The binder, a nanobody, covers a patch of a YajG family lipoprotein from Psychromonas made of loops and one side of a helix. The patch offers hydrophobic side chains, exposed backbone and scattered charges.

Target sequence: MTYLLLKKAYRAILITSTVLLMACSTSPTSVQLQPELSFKKTEPLMGSLIWGVHSQDQRIAHYLIAIENGDNENAARLVNESRNSRVIIEKVLQEQWIKQGLAIQADSANIIDIQLIKLLAEVEQNSLTYKIDSNIIIKVKLHADNKIFNKTFNSRFGEEGVFTADVEKVTKQLNDQLSQLLTEILHDSELNAKLQKI

Starting nanobody, numbered sequentially: QVQLQESGGGLVQAGGSLRLSCAASGRTFSILHFGWFRQAPGTEREFVAAIYWDDGDTYYADSVKGRFTISIDKAKNTVYLQMNSLKPEDTAVYYCAAFVRVSGTRAKRYWGQGTQVTVSS

Here is the predicted structure of the unmutated complex.
Amino acid sequence: MTYLLLKKAYRAILITSTVLLMACSTSPTSVQLQPELSFKKTEPLMGSLIWGVHSQDQRIAHYLIAIENGDNENAARLVNESRNSRVIIEKVLQEQWIKQGLAIQADSANIIDIQLIKLLAEVEQNSLTYKIDSNIIIKVKLHADNKIFNKTFNSRFGEEGVFTADVEKVTKQLNDQLSQLLTEILHDSELNAKLQKI
Amino acid sequence: QVQLQESGGGLVQAGGSLRLSCAASGRTFSILHFGWFRQAPGTEREFVAAIYWDDGDTYYADSVKGRFTISIDKAKNTVYLQMNSLKPEDTAVYYCAAFVRVSGTRAKRYWGQGTQVTVSS
């Protein structure tokens, strides 16, 4: 197992907690999420508030995929993010709110706080099958005029498959799941009402 | 308060170009950003492009990205929309908007009167 500390393994990505063996094939040790919004038409946000957009990364760890072999004692294989997903999520949401006409200025006392709580695909890999359990949790908190509003958005995806889980397929599924959740956030009528008038 | 005066609309053949202008006057020192919006008959007003005053960051609707360019001339308090490779689907009344800071936490949106753009096939 420790043979994965060879210099070639060092050039991929540092995975210090699970120093894991890759057998005869090369798999990505990091992946990039690039969410795409699923709706084309945007409804204007016509409020008078100036919002500052901020985010917090409240995840326990920043790996996106954890693959555990259910049949043996080897440590889980971890796939890290190549870019910070908190930053990506903040940029996607902020850009879309600007397009919908929201006034945004970073130094405003009115705060949109995007809290990334969970973004993880967990894979249980057995000899002939695998199971995927992917969870995303994002909390949006609004603070303006001494008023607070918050709403938690959840997405959970499960799938079973045959043979070996493909990291690229799992990444695409997680990316699609994130894209759908961000679309749900942007489409949420309760949040949109509060953004215009808290 | 801010007044916005649009110009540059008209009739153009598909594939052609137009440049819209919007001149701001009045209390313009608090402008946060300009936007262009459009509205075709029987539709809601939709976002086209925005440009932030301080850093010049630009934002475009997906339907116009790569064809339209928003820009500002700070000395003239004027925002422009260069529209290239025009399509019949771009036919609409185009509105300039300015978002003007009125306090540390509030802004007011001002609109121009609109200028008609018609793209014929």

All structures here are models, and every effect on binding is a prediction from evaluating their interfaces, not a measurement. Each trial mutates the template, meaning the best design so far.

## Trial 1: CDR1 and CDR3

What does F29S+G104R do to the starting design? The pair is predicted to bind more tightly and becomes the template. Neither Phe nor Ser at binder position 29 has a steady contact. Like the glycine before it, binder Arg104 grazes target Ile50 and Ser108, but it also reaches Ala109. Binder Tyr52 gains a hydrogen bond to target Ile104's backbone, while binder Arg109 loses one to Leu45's. Neither mutation can be credited alone.

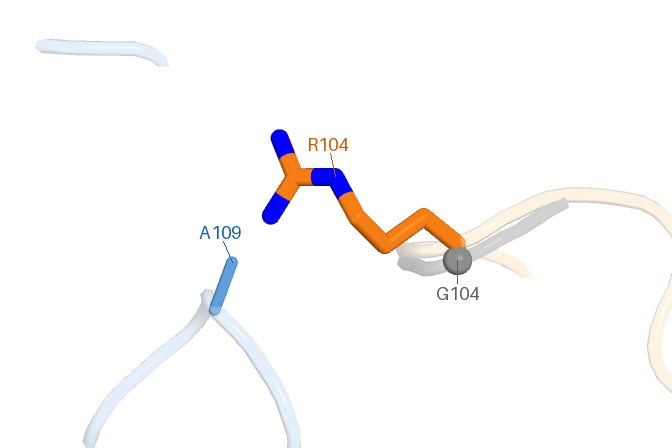
G104R near target Ala109, with the old side chain gray, the new one orange and target residues blue. Dashes in these pictures mark polar contacts in a single prediction; the description keeps to bonds found in a majority of the models.

## Trial 2: Two CDR3 arginines

How does R104K+R109L fare? The calculation disfavors it. Binder Lys104 no longer reaches target Ala109. Binder Leu109 keeps the arginine's contact with target Met46 but cannot hydrogen-bond to Gly101's backbone, a plausible part of the cost.

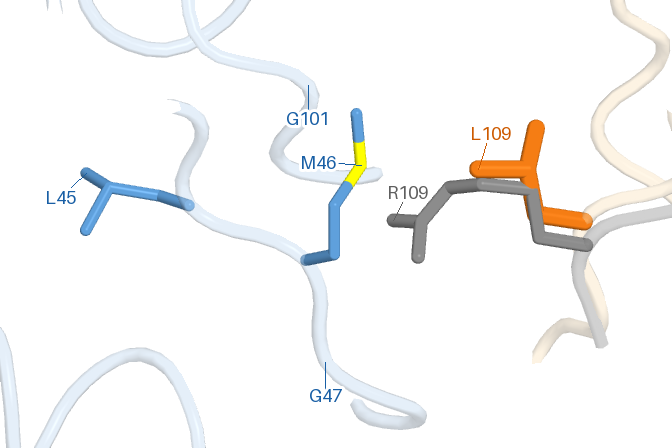
R109L with target Leu45, Met46, Gly47 and Gly101.

## Trial 3: Tyrosine at 109

What about R109Y alone? It is predicted to bind far more weakly. Binder Arg109 lay against target Met46 and bonded to Gly101's backbone. With tyrosine in this template, no reliable binding arrangement emerges, so contacts cannot explain the result.

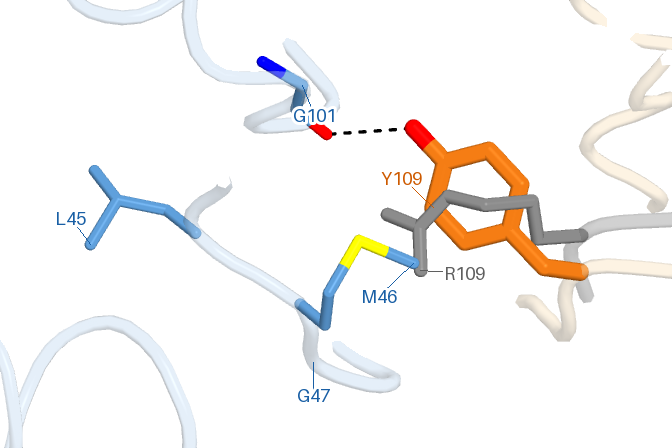
R109Y with target Leu45, Met46, Gly47 and Gly101.

## Trial 4: Serine and tryptophan

Where does H33S+R109W lead? The calculation strongly disfavors it, and the nanobody's placement becomes uncertain. Binder His33 in CDR1 only brushed target Ala103, whereas Arg109 engaged Met46 and Gly101. The bulky indole may fit poorly, though the serine could also be responsible.

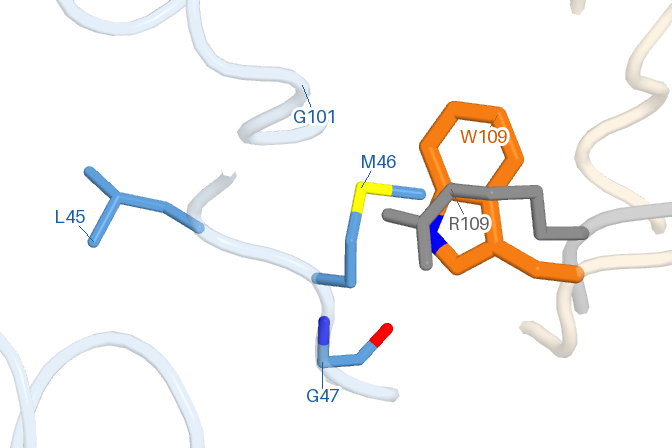
R109W with target Leu45, Met46, Gly47 and Gly101.

## Trial 5: CDR2 at the helix

What follows from Y59M? Much weaker binding is predicted. Binder Met59 retains the tyrosine's contacts with target Glu95 and Ile98 and adds Lys99, and binder Arg109 regains its bond to Leu45. However, binder Tyr52 leaves target Ile98, and binder Asp62 loses its salt bridge to Lys99. The rigid ring may help seat its neighbors against the helix.

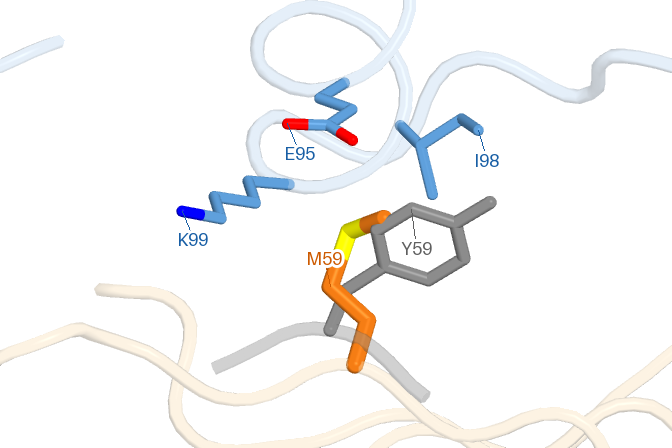
Y59M with target Glu95, Ile98 and Lys99.

## Trial 6: Along CDR3

What is the effect of R101N+T105L? This variant is predicted to bind more weakly. Binder Arg101 rested against target Ile50, but the shorter asparagine only skims Ile50 and Gln105. Binder Leu105 preserves the threonine's backbone bonds to target Ile50 and Asn110 and adds contact with Ala109. Binder Leu32 also loses its hold on Ile50, so poorer coverage of that hydrophobic side chain may be the cost.

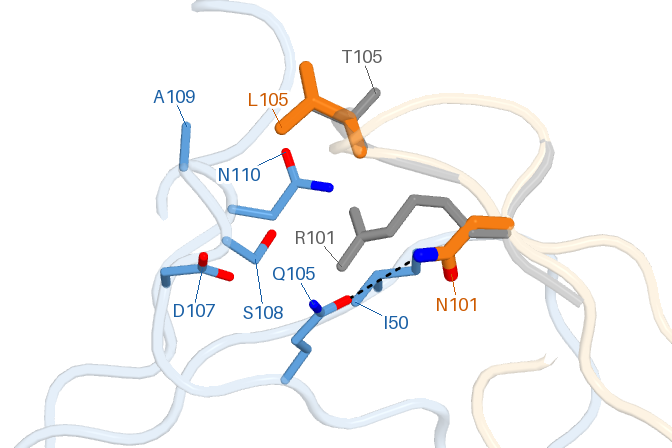
R101N+T105L with target Ile50, Gln105, Ala109 and Asn110.

## Trial 7: Positions 106 and 107

How does the calculation treat R106S+A107D? The pair is heavily disfavored, with no dependable model of the complex. Binder Arg106 had a hydrogen bond to target Ser48, contact with Leu49 and a salt bridge to Asp145. Binder Ala107 paired its backbone with Ser48's and sat against Ile50. Shortening the arginine and putting a charge beside an isoleucine could each do harm.

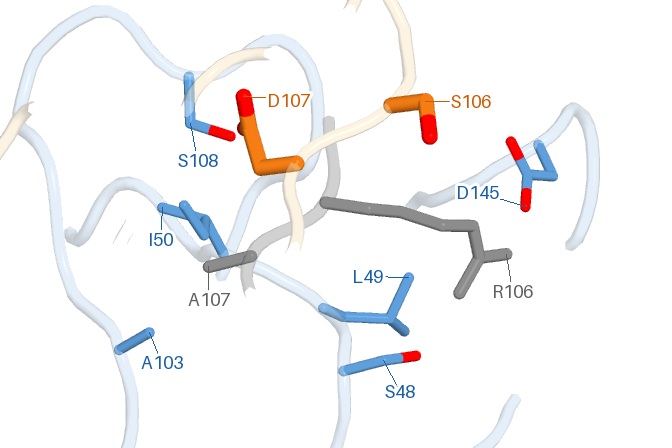
R106S+A107D with target Ser48, Leu49, Ile50 and Asp145.

## Trial 8: Leucine at 99

What happens with F99L? It is predicted to bind more tightly and is carried forward. At this CDR3 position, phenylalanine met target Gly101, while leucine meets Ala103. Binder framework residue Phe37 gains contact with target Met46, although binder Leu32 loosens from Ile50. The smaller side chain may let the framework settle closer.

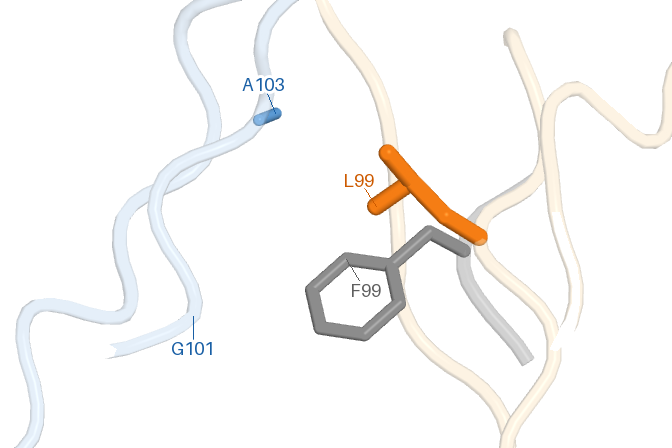
F99L with target Gly101 and Ala103.

## Trial 9: Positions 32 and 109

How does L32I+R109Y compare? The calculation favors it, and both mutations enter the template. Binder Ile32 sits against target Gln105, which leucine only grazed. Binder Tyr109 keeps the arginine's hydrogen bond to target Gly101's backbone and adds packing against Gly101 and Met46. Binder Thr105 loses its packing with target Asn110.

R109Y was strongly disfavored in trial 3, so its surroundings matter. Binder Leu99 may leave room near target Gly101 that phenylalanine occupied, but a contribution from Ile32 cannot be excluded.

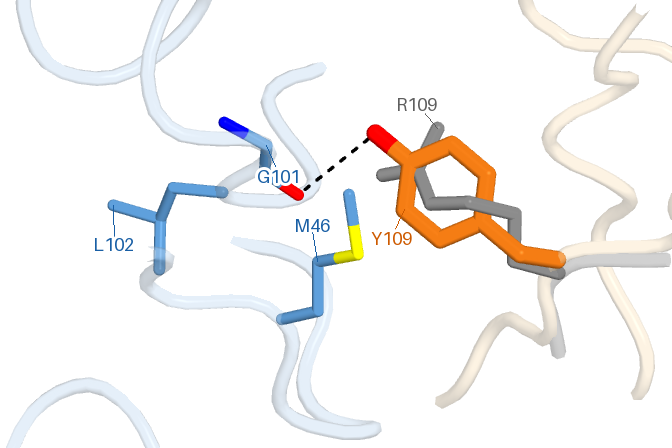
R109Y with target Met46, Gly101 and Leu102.

## Trial 10: Two rings in CDR3

What comes of L99W+T105Y? Predicted binding is far weaker. Binder Trp99 extends beyond target Ala103 to Met46 and Gly101, bonding to Gly101's backbone, while binder Tyr109 loses both its bond and its packing there. Binder Tyr105 keeps its backbone bonds and touches target Ala109, and binder Arg101 gains a salt bridge to target Asp107. These additions do not compensate, perhaps because tryptophan crowds out Tyr109.

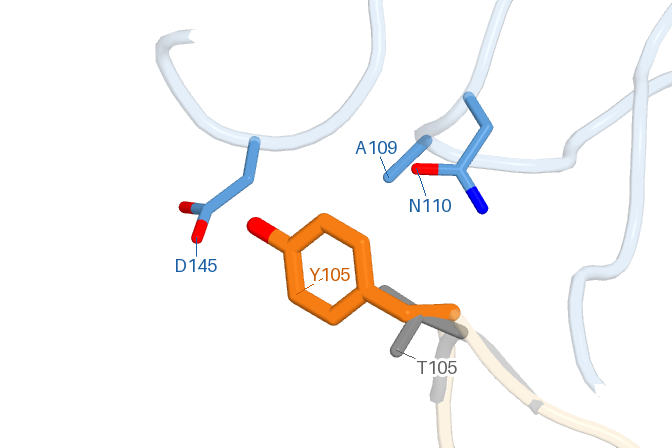
T105Y with target Ala109, Asn110 and Asp145.

## Trial 11: Positions 99 and 109

And L99W+Y109F? This pair is also strongly disfavored. Binder Trp99 again bonds to target Gly101. Binder Phe109, lacking the hydroxyl, keeps Met46 but loses Gly101. Binder Thr105 regains packing with target Asn110, and Arg106 a salt bridge with Asp145, to no net benefit. Tryptophan is a suspect in both trials, though never tested alone.

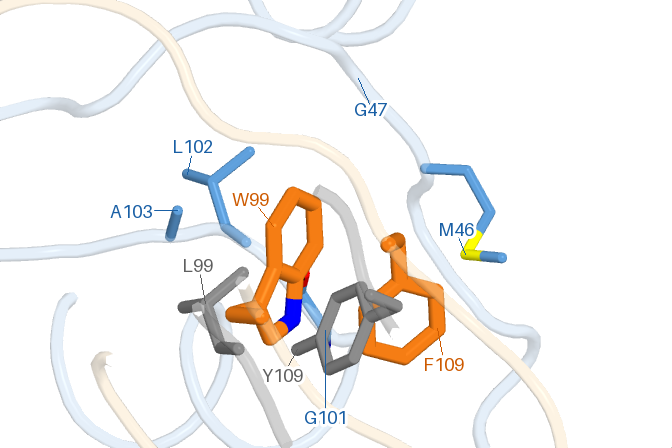
L99W+Y109F with target Met46, Gly101 and Ala103.

## Trial 12: The CDR2 tyrosines

What does Y52E+Y59L change? The design is predicted to bind more weakly. Binder Tyr52 lay against target Ile98 and Ile104 and bonded to the latter's backbone. Glutamate makes no lasting contact, and probably suits these isoleucines poorly. Binder Leu59 keeps target Glu95 and Ile98 and adds Lys99, as methionine did. The contacts do not explain why this setback is smaller than in trial 5.

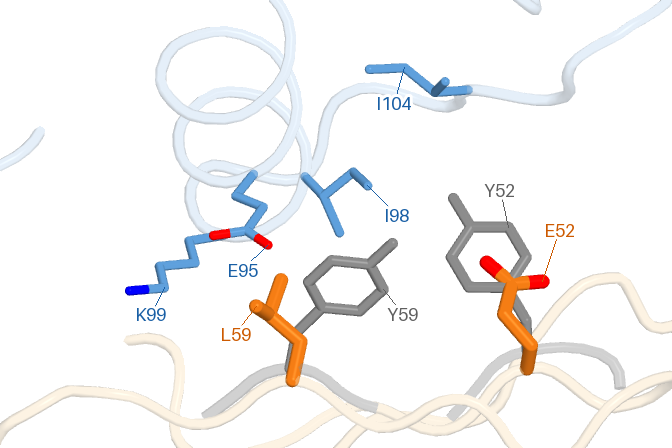
Y52E+Y59L with target Glu95, Ile98, Lys99 and Ile104.

## Trial 13: Aspartate and valine

How is Y59D+R101V judged? The calculation strongly disfavors it and yields no trustworthy complex. Aspartate replaces a binder ring that covered target Glu95 and Ile98, and might repel the glutamate. Valine replaces a binder arginine that reached target Ile50 and hydrogen-bonded to Gln105. Either change could matter.

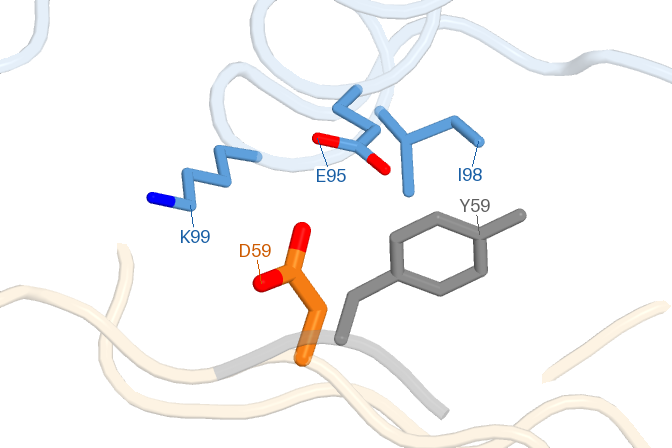
Y59D with target Glu95, Ile98 and Lys99.

## Trial 14: Asparagine in CDR1

What does I32N do? It is predicted to bind much more weakly. Binder Ile32 nestled against target Gln105, while asparagine only brushes Ile104 and Gln105. Binder Tyr52 loses its bond to target Ile104, and Arg106 its packing with Ser48, although the Thr105 packing and Arg106 salt bridge seen in trial 11 return. A hydrophobic residue here may steady the neighboring loops.

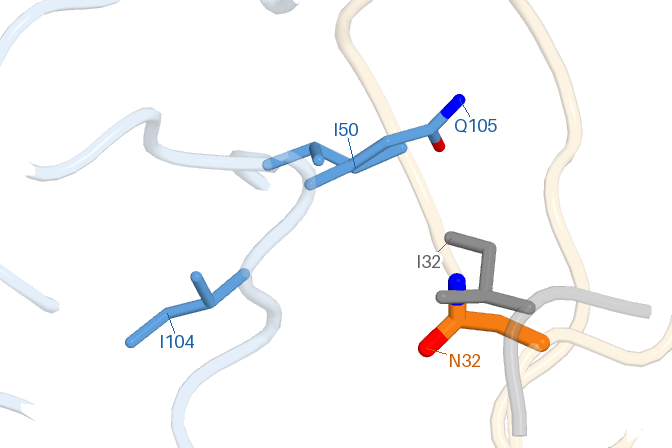
I32N with target Ile50, Ile104 and Gln105.

## Trial 15: Isoleucine at 109

What is the result of Y109I? Far weaker binding is predicted, and the binding arrangement becomes uncertain. Binder Tyr109 covered target Met46 and Gly101 and bonded to the glycine's backbone. Isoleucine is shorter and has no side-chain donor, so it probably cannot do both jobs.

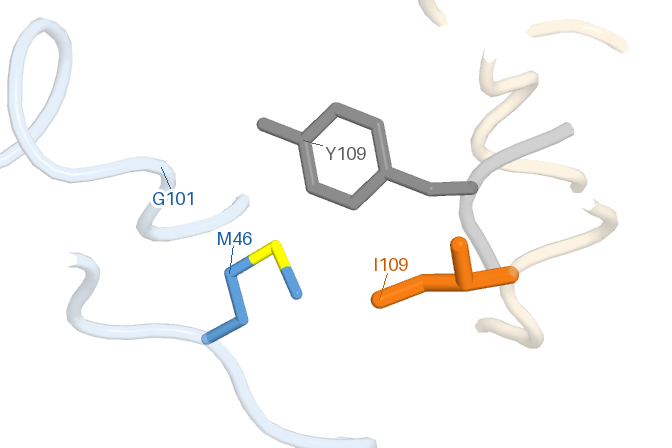
Y109I with target Met46 and Gly101.

## What the target wants

The best design is the template from trial 9, carrying F29S+L32I+F99L+G104R+R109Y. It has a confidently modelled interface and is predicted to bind far more tightly than the start.

Final sequence: QVQLQESGGGLVQAGGSLRLSCAASGRTSSIIHFGWFRQAPGTEREFVAAIYWDDGDTYYADSVKGRFTISIDKAKNTVYLQMNSLKPEDTAVYYCAALVRVSRTRAKYYWGQGTQVTVSS

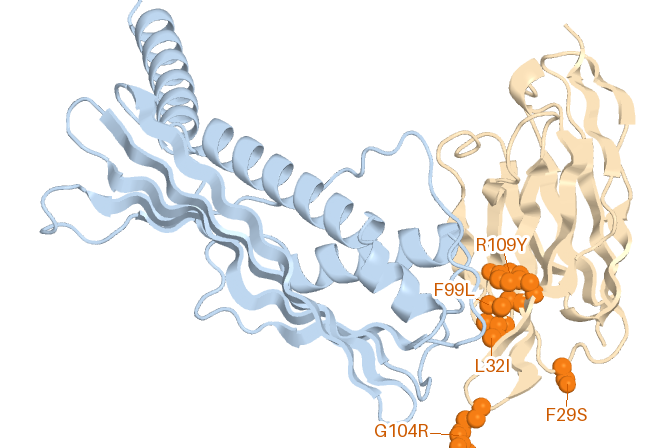
The final complex, with the target pale blue, the binder pale orange and side chains that differ from the start as orange spheres.

Along target Ser48 to Ile50, the predictions favor keeping CDR3's backbone pairing through binder Thr105 and Ala107, with long arginines at 101 and 106. At target Met46 and Gly101, they favor a binder residue 109 that both packs and donates a hydrogen bond. Tyrosine serves when accompanied by Leu99 and Ile32, the latter giving hydrophobic contact with target Gln105.

Around target Glu95, Ile98 and Ile104, the favored arrangement keeps binder tyrosines at 52 and 59, with binder Asp62 opposite target Lys99.

The predictions argue against binder Asn32 and purely hydrophobic side chains at 109. They also caution against tryptophan at 99 and acids at 52, 59 or 107, though these were tried only in pairs. Extra contacts are no guarantee of better predicted binding when neighboring residues lose theirs.